# Interface mutations in a minibinder against Bradyrhizobium cytochrome C

The starting design is a 63-residue minibinder with two helices and a C-terminal tail, and it lays its first helix across a helical face of Bradyrhizobium cytochrome C. All structures and binding outcomes here are computed predictions, not experimental measurements.

Target: MKLRGYSVALLMVCSLAPLAIAQSGQSNLNASPTNEQYVPRLGDIMIAVQTRHIKLWFAGKAQNWDLAAYELRQLKAGLLEAALLYEGIPVSNVTTMTKPVQSISDAIDAKDGKRFAKAVGELTDGCNSCHQTMQRGFVVIQTPTAGPFGDRSFAPSKKP

Starting design: MSRAQRRAERLARRLAEHEDELFEFAAAGDDDDGRTARAFRRLVREGRRALRTGRFRVRVVFV

Backbone model:
């Protein structure tokens, strides 16, 4: 069985199918010799989610709504990955962000920058609420003031 | 039982236990004609089958 819908979000299904990605482990080195799955550390997942949060924000600020939708899907996938792989995180700490995610999507569909910024702020509050619940309240996320991507254009595509 | 198999078992159990709540999150903002929602429900069904049969085919890759 395949999870192509989650492939946009890059989630893979639990199945007996061989891991197609793992066959090229020679340059990174010896991936597990016994077919053992690689499981990212929670910190690596959170770095990826933080990156998507920054890109989402600047995509919306530039009114690149296609990019904003893409980054929202990627951010959602990372949060879901954390909830699934790390049993120490109560599922509700992540799923409480369902409403902000829907609100961001609605703002993107409406092409409404003001609603978008507000909804991303609500999502950001969800990030911080989980950090506080997990005794990591010293990790505080804010809506971005600057991004680290000097080589990325957020401008919308010029295609008609 | 291997470490990968134990992880796959825990994942399948967690999906089954929290299916509706996780489904709502996974489907939120979905703009693909329900494709993500159907894929999530399929994942849960396959996980339940794996728990029942002991046959896990799970490779979880998040990129």
């Amino acid at each position: 069985m395949k999870l192509r819908g989650y492939s946009v979000a890059l989630l893979m299904v639990c199945s007996l199918a061989p891991l197609a990605i793992a066959q090229s482990g020679q340059s990174n080195l010896n991936a597990s010799p016994t077919n053992e799955q690689y499981v990212p550390r929670l910190g690596d997942i959170m770095i990826a989610v933080q990156t998507r949060h920054i890109k989402l924000w600047f995509a919306g600020k530039a009114q690149n709504w296609d990019l904003a939708a893409y980054e929202l899907r990627q951010l959602k996938a990372g949060l879901l990955e954390a909830a699934l792989l790390y049993e120490g995180i109560p599922v509700s700490n992540v799923t409480t962000m369902t409403k902000p995610v829907q609100s961001i999507s609605d703002a993107i569909d409406a092409k409404d920058g003001k609603r978008f910024a507000k909804a991303v702020g609500e999502l950001t509050d969800g990030c911080n609420s989980c950090h506080q619940t997990m005794q990591r309240g010293f990790v505080v996320i804010q809506t971005p003031t600057a991004g680290p991507f000097g080589d990325r254009s957020f401008a919308p595509s010029k295609k008609p | 039982m291997s470490r990968a198999q134990r992880r796959a078992e825990r994942l399948a159990r967690r999906l089954a236990e929290h299916e509706d709540e996780l489904f709502e999150f996974a489907a939120a903002g979905d703009d693909d004609d329900g494709r993500t929602a159907r894929a999530f429900r399929r994942l849960v069904r396959e996980g339940r089958r794996a728990l029942r049969t002991g046959r896990f085919r799970v490779r979880v890759v998040f990129v």

Binder R3, R7 and R10 meet target loop residues E36, V39 and E87, respectively. Further along helix 1, binder L11 and L15 rest on target L84, binder H18, E21 and L22 gather around target V91, and binder F25 sits among target K76, L79, L80, V94, T95, M97 and T98.

Each variant is built on and compared with the incumbent, the best design so far. Residues belong to the binder unless labelled as the target's.

## Variant 1

Predicted binding after R10→Y, E24→S, R35→H and R57→W is reduced. In helix 1, Y10 adds hydrogen bonds to the backbone of target L84 and E87, but the binder shifts and R14 loses its packing against target E87. In the tail, W57 gives up target S15. No single mutation can be blamed.

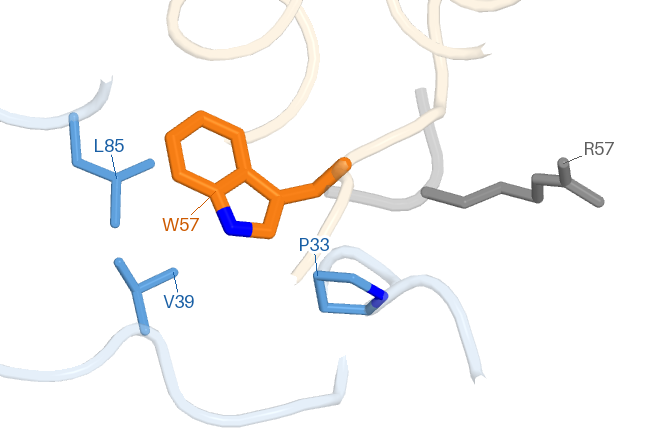
R57→W near target P33, V39 and L85, overlaid in the new pose, with the old side chain gray, the new one orange and target residues blue. These views use one predicted model apiece and draw its polar contacts as dashes; the discussion ignores those that don't recur across predictions.

## Variant 2

With L22→V, F25→I, F56→Y and F62→H in place, predicted engagement is far worse than the incumbent's. The variant cannot be placed reliably on the target. Shortening L22 and F25 plausibly leaves helix 1 unable to fill the hydrophobic surface around target L80 and V91, although the tail mutations may contribute.

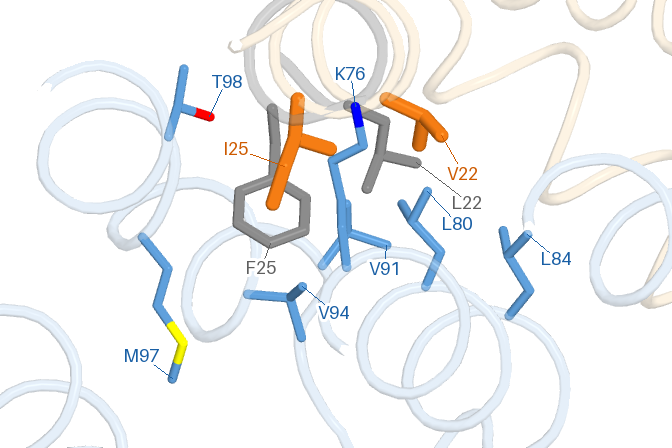
F25→I and L22→V with target K76, L80, V91 and V94.

## Variant 3

The model says A27→E, R42→A, L43→A and F62→M leave the interface about as strong, and the incumbent stays. These positions touch the target marginally at most, before or after, which may explain the tolerance.

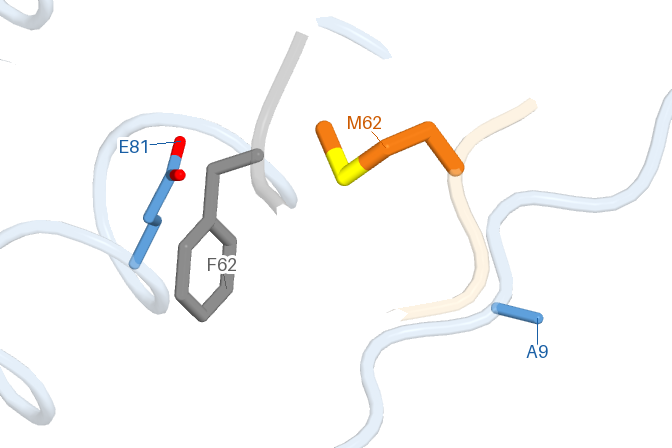
F62→M near target A9 and E81, with the old binder laid onto the new pose.

## Variant 4

Predicted binding after L15→M, A26→V, A39→G and F40→I is essentially unchanged, and none is kept. In helix 1, V26 adds contact with target L80 and L22 reaches target L84, while M15 loosens from that leucine and F25 loses target M97. The gains and losses may cancel.

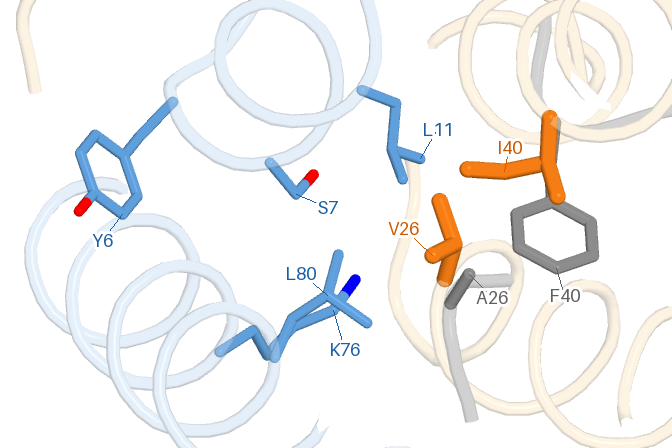
A26→V and F40→I with target Y6, K76 and L80.

## Variant 5

With A4→L, R35→L, V58→Y and V63→M, the target is engaged less well in the prediction. L4 in helix 1 gains contact with target Q37, but the tail loses its hydrogen bond to that residue, formerly made by the V58 backbone. A loosened tail is one possible cause.

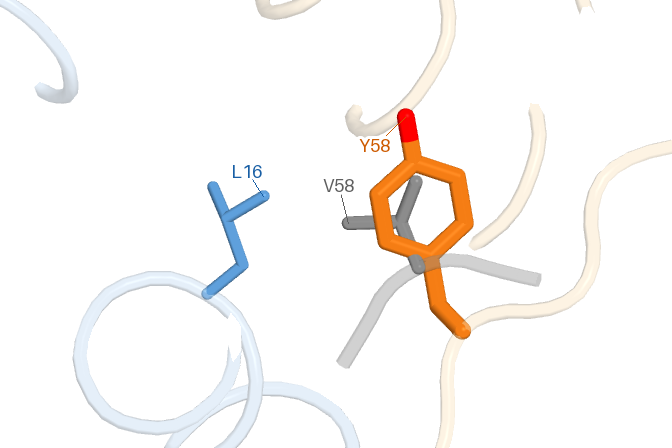
V58→Y near target L16, with the old binder laid onto the new pose.

## Variant 6

The model says R7→W and F40→K greatly weaken the interface. W7 lies against target V39 and L85 but lacks the arginine's hydrogen bond to the target Q37 backbone. Position 40 makes no lasting target contact in either form, though a charge there could disturb the packing of helix 2.

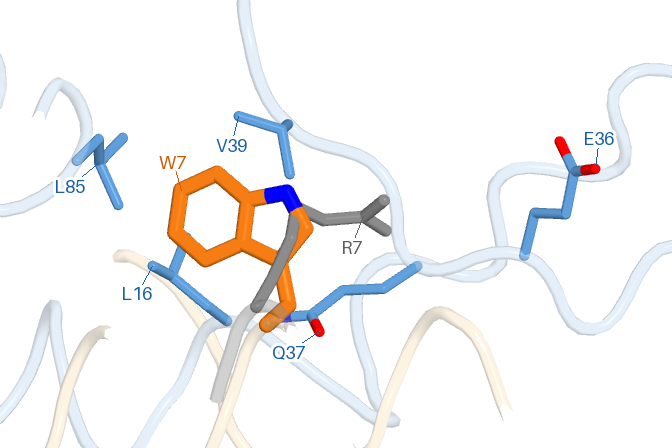
R7→W with target Q37, V39 and L85.

## Variant 7

Predicted binding after A4→K and L43→F is reduced. Neither new side chain, in helix 1 or helix 2, holds a target contact. The effect may be indirect, since the binder shifts and R14 comes away from target L84.

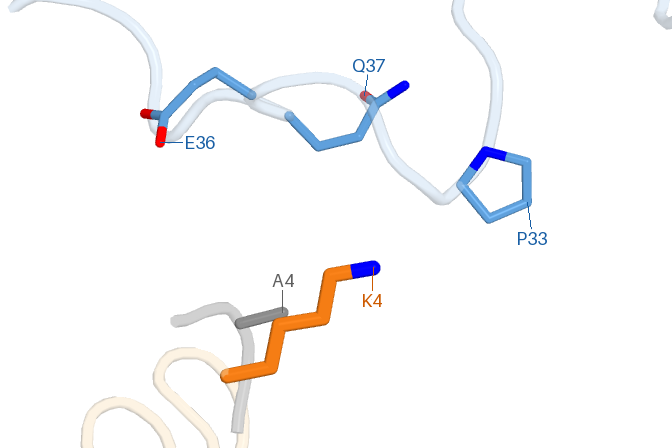
A4→K with target P33, E36 and Q37.

## Variant 8

With E21→L, A28→V, R57→H and R59→W, predicted engagement roughly matches that of the incumbent, which is retained. Just after helix 1, V28 adds packing against target T98 and Q102. This may offset the lost hydrogen bonds from E21 to target T95 and from G29 to target Q102.

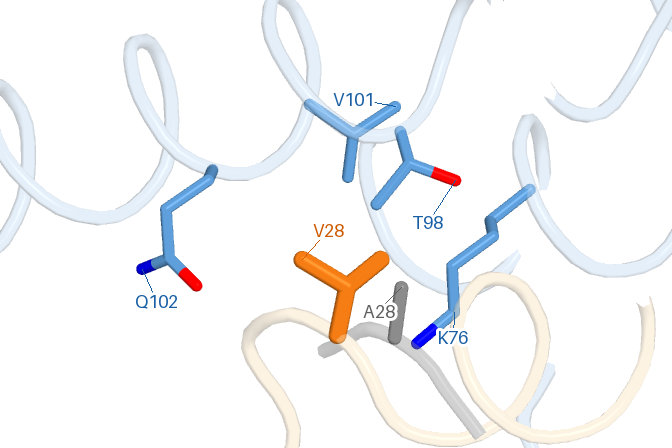
A28→V with target K76, T98, V101 and Q102.

## Variant 9

The model says F25→I, A28→Y, E46→Y and R59→Y weaken the interface severely. No dependable binding arrangement emerges, so the new contacts are unknown. The mutation shared with variant 2 is F25→I, suggesting that a branched aliphatic side chain cannot stand in for the ring.

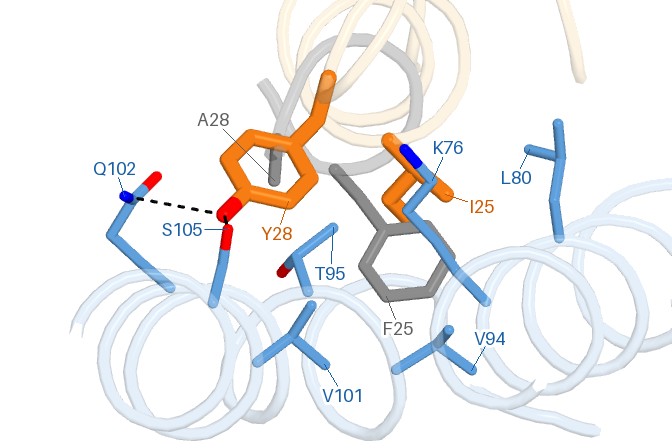
F25→I and A28→Y with target K76, L80, V94 and V101.

## Variant 10

Predicted binding after the tail mutations R57→M and V63→D is reduced. M57 exchanges packing against target S15 for glancing contacts, and D63, like the valine, only brushes target Q74. The binder moves and D31 loses its salt bridge to target R73, but the contacts offer no clear cause.

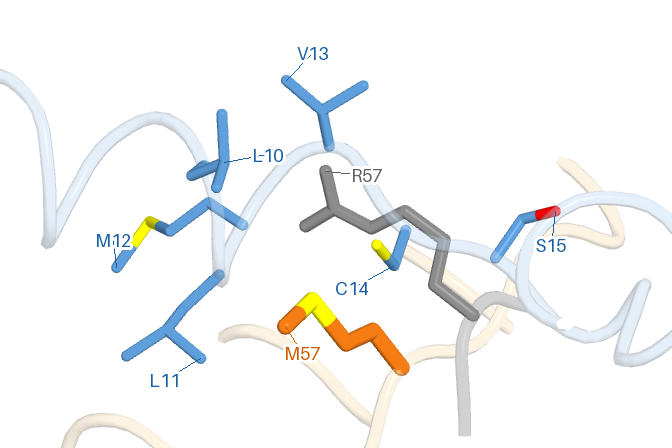
R57→M near target L11, M12, V13 and S15, with the old binder laid onto the new pose.

## Variant 11

With L11→V, F25→E, D30→S and R57→L, modelled engagement is far worse. The binder's position on the target becomes uncertain. Glutamate at position 25 would bury a charge in a largely nonpolar pocket, a likely penalty, and the shorter V11 may also fall short of target L84.

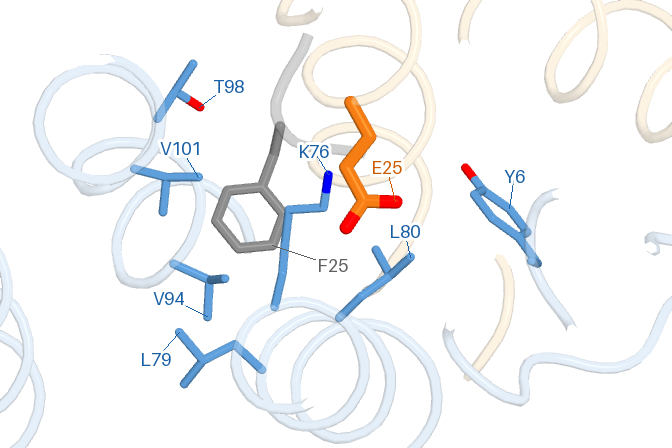
F25→E among target L79, L80, V94 and T98, with the variant laid onto the earlier pose.

## Variant 12

The model says R35→P and T36→V strengthen the interface, and this variant becomes the incumbent. Helix 2 now joins the main site: P35 meets target R73 where the arginine had no stable partner, and V36 rests against target K76 where the threonine only grazed target Y6. D30 gains a salt bridge to target K76 as D31 loses its own to target R73. Compact nonpolar residues plausibly suit the aliphatic stems of these basic side chains, though neither mutation is tested alone.

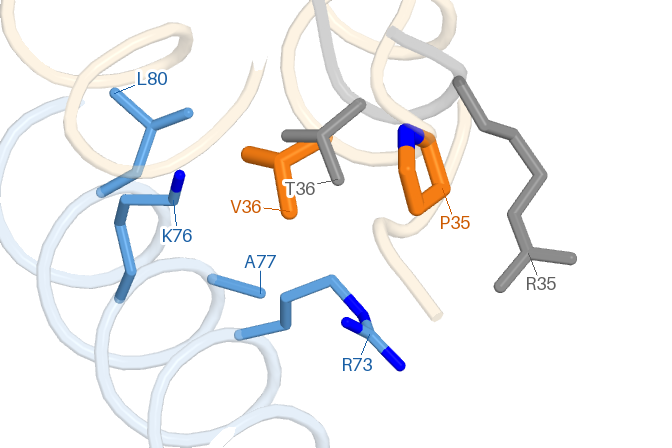
T36→V and R35→P near target R73, K76 and A77, with the old binder laid onto the new pose.

## Variant 13

Predicted binding after Q5→E, A8→D, L15→I and F62→L is improved, and all four carry forward into the new incumbent. Whereas F62 had no persistent contact, L62 settles against target A77, L80 and E81, and V60 reaches target L85. I15 keeps target L84, while E5 and D8 remain outside the interface. Docking of the tail is a plausible explanation, but the credit belongs to the set.

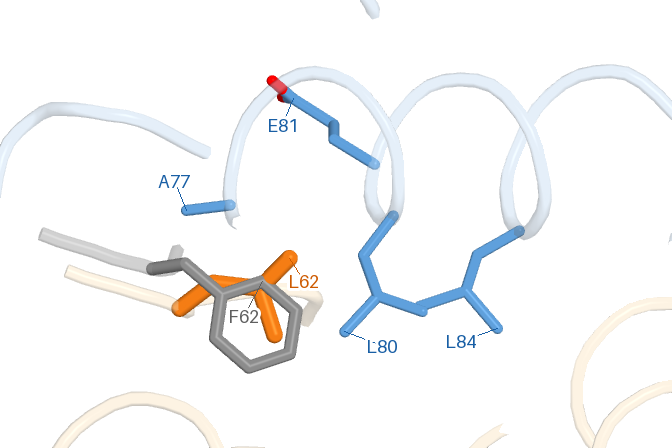
F62→L with target A77, L80, E81 and L84.

## Variant 14

With D30→E and P35→A, predicted engagement is worse than the incumbent's. E30 preserves the salt bridge to target K76, but both positions stop packing against target R73. This suggests that covering the arginine matters alongside the charge pair.

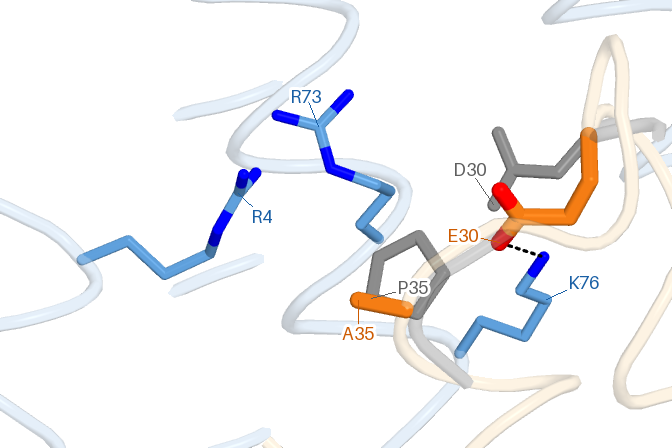
D30→E and P35→A with target R73 and K76.

## Variant 15

The model says A26→E and V63→S weaken the interface sharply. E26 keeps its backbone hydrogen bond to target K76 but brings a charged side chain against target L80, and S63 lets go of target A77. P35 and V36 also lose their target contacts. Since valine was tolerated at position 26, charge or length may be the problem there.

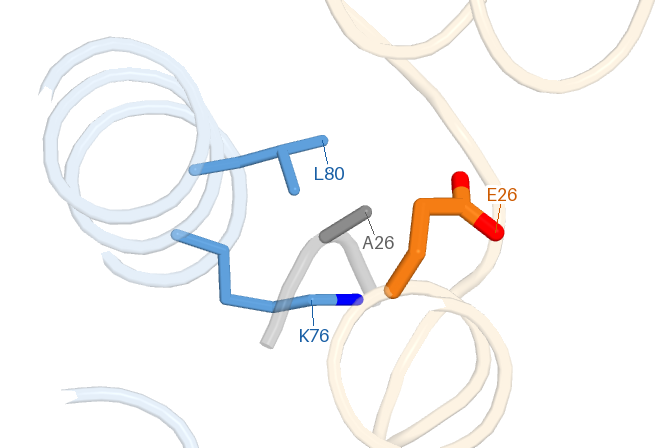
A26→E near target K76 and L80, with the old binder laid onto the new pose.

## Variant 16

Predicted binding after R7→V, E21→W, F25→W and V63→L is greatly reduced. W25 retains the pocket contacts, adding target V101 and a hydrogen bond to the target K76 backbone. However, the E21 hydrogen bond to target T95 disappears, as do the salt bridges from R10 to target E87 and from D30 to target K76. These polar losses may outweigh the extra packing.

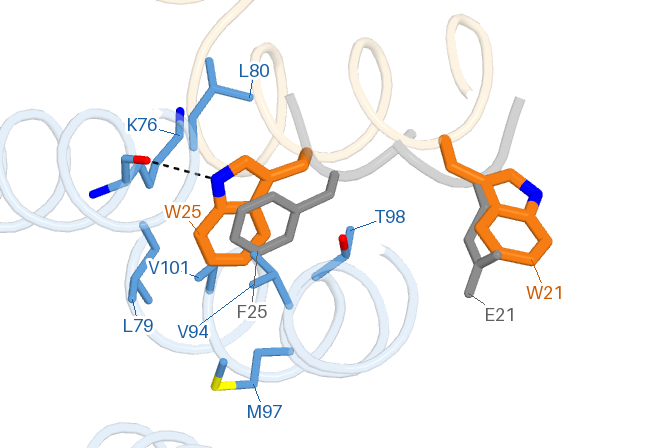
F25→W and E21→W with target K76, L80, V94 and V101.

## Variant 17

With R10→H, R14→M, G29→T and R59→H, computed engagement is much worse. H10 loses the salt bridge to target E87, although R13 takes it up, and M14 lacks the arginine's hydrogen bonds to the backbone of target A83 and I89. T29 gains packing but forfeits the backbone hydrogen bond to target S105. Disruption in either helix 1 or the following loop could be responsible.

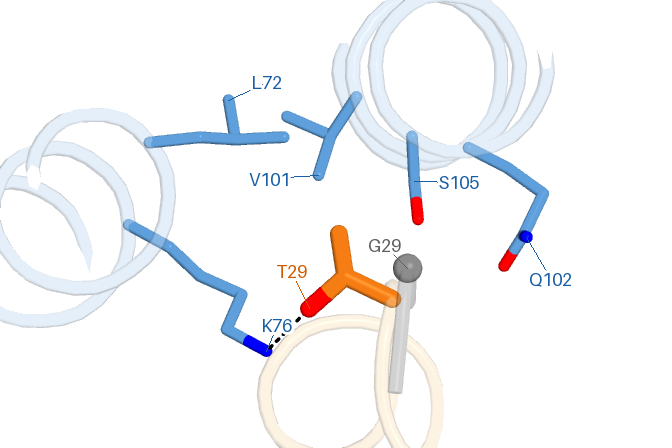
G29→T with target L72, K76, V101, Q102 and S105.

## Variant 18

The model says G29→Y and V36→D greatly weaken the interface. Y29, like T29, adds packing but loses the hydrogen bond to target S105. D36 replaces nonpolar contact with salt bridges to target R73 and K76, while D30 loses its bridge to that lysine. The new charge pairs apparently do not compensate.

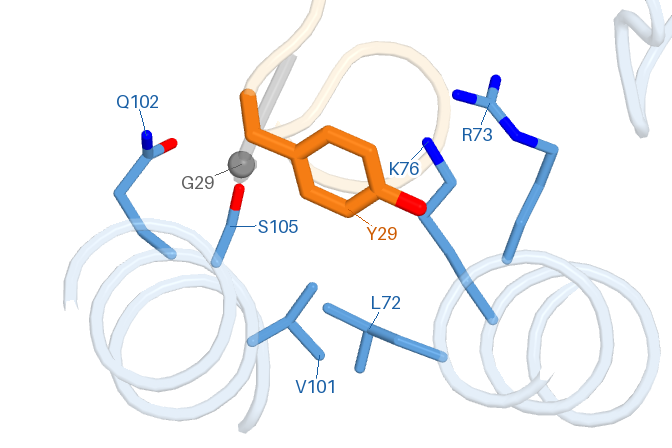
G29→Y with target L72, K76, V101, Q102 and S105.

## The resulting design

Variant 13 is the best overall, with a confidently modelled interface and far better predicted binding than the start. It carries Q5→E, A8→D, L15→I, R35→P, T36→V and F62→L.

Final design: MSRAERRDERLARRIAEHEDELFEFAAAGDDDDGPVARAFRRLVREGRRALRTGRFRVRVVLV

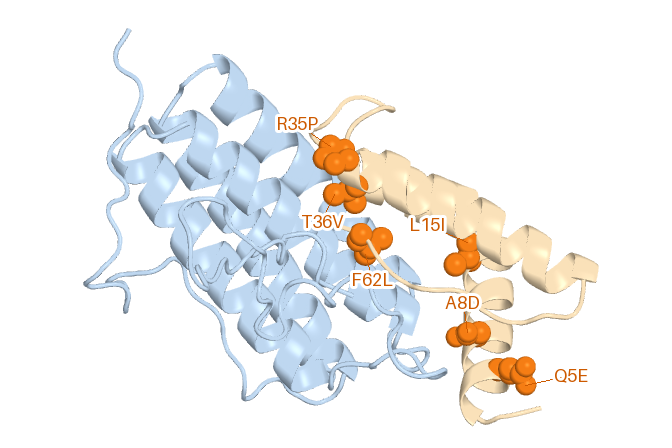
The final complex, with the target pale blue, the binder pale orange and side chains that differ from the start as orange spheres.

## What the target wants from a binder

Because every variant combines mutations, preferences at single positions are inferences. The predictions favor phenylalanine at position 25, in the pocket lined by target L79, L80, V94 and M97, supported by aliphatic residues at 11, 15 and 22 over target L84 and V91. They also favor arginines at 7, 10 and 14 against the target's loops, and glycine at 29, whose backbone bonds to target Q102 and S105.

Around target R73 and K76, the preferred combination is aspartate at 30, proline at 35 and valine at 36. In the tail, V60, L62 and V63 provide nonpolar cover for target A77, L80 and L85.

The predictions argue against replacing F25 or the arginines at 7, 10 and 14, adding a side chain at 29, or placing acidic residues at 26 or 36. Extra contact from a larger side chain is not enough in these models when existing hydrogen bonds and salt bridges are lost along the way.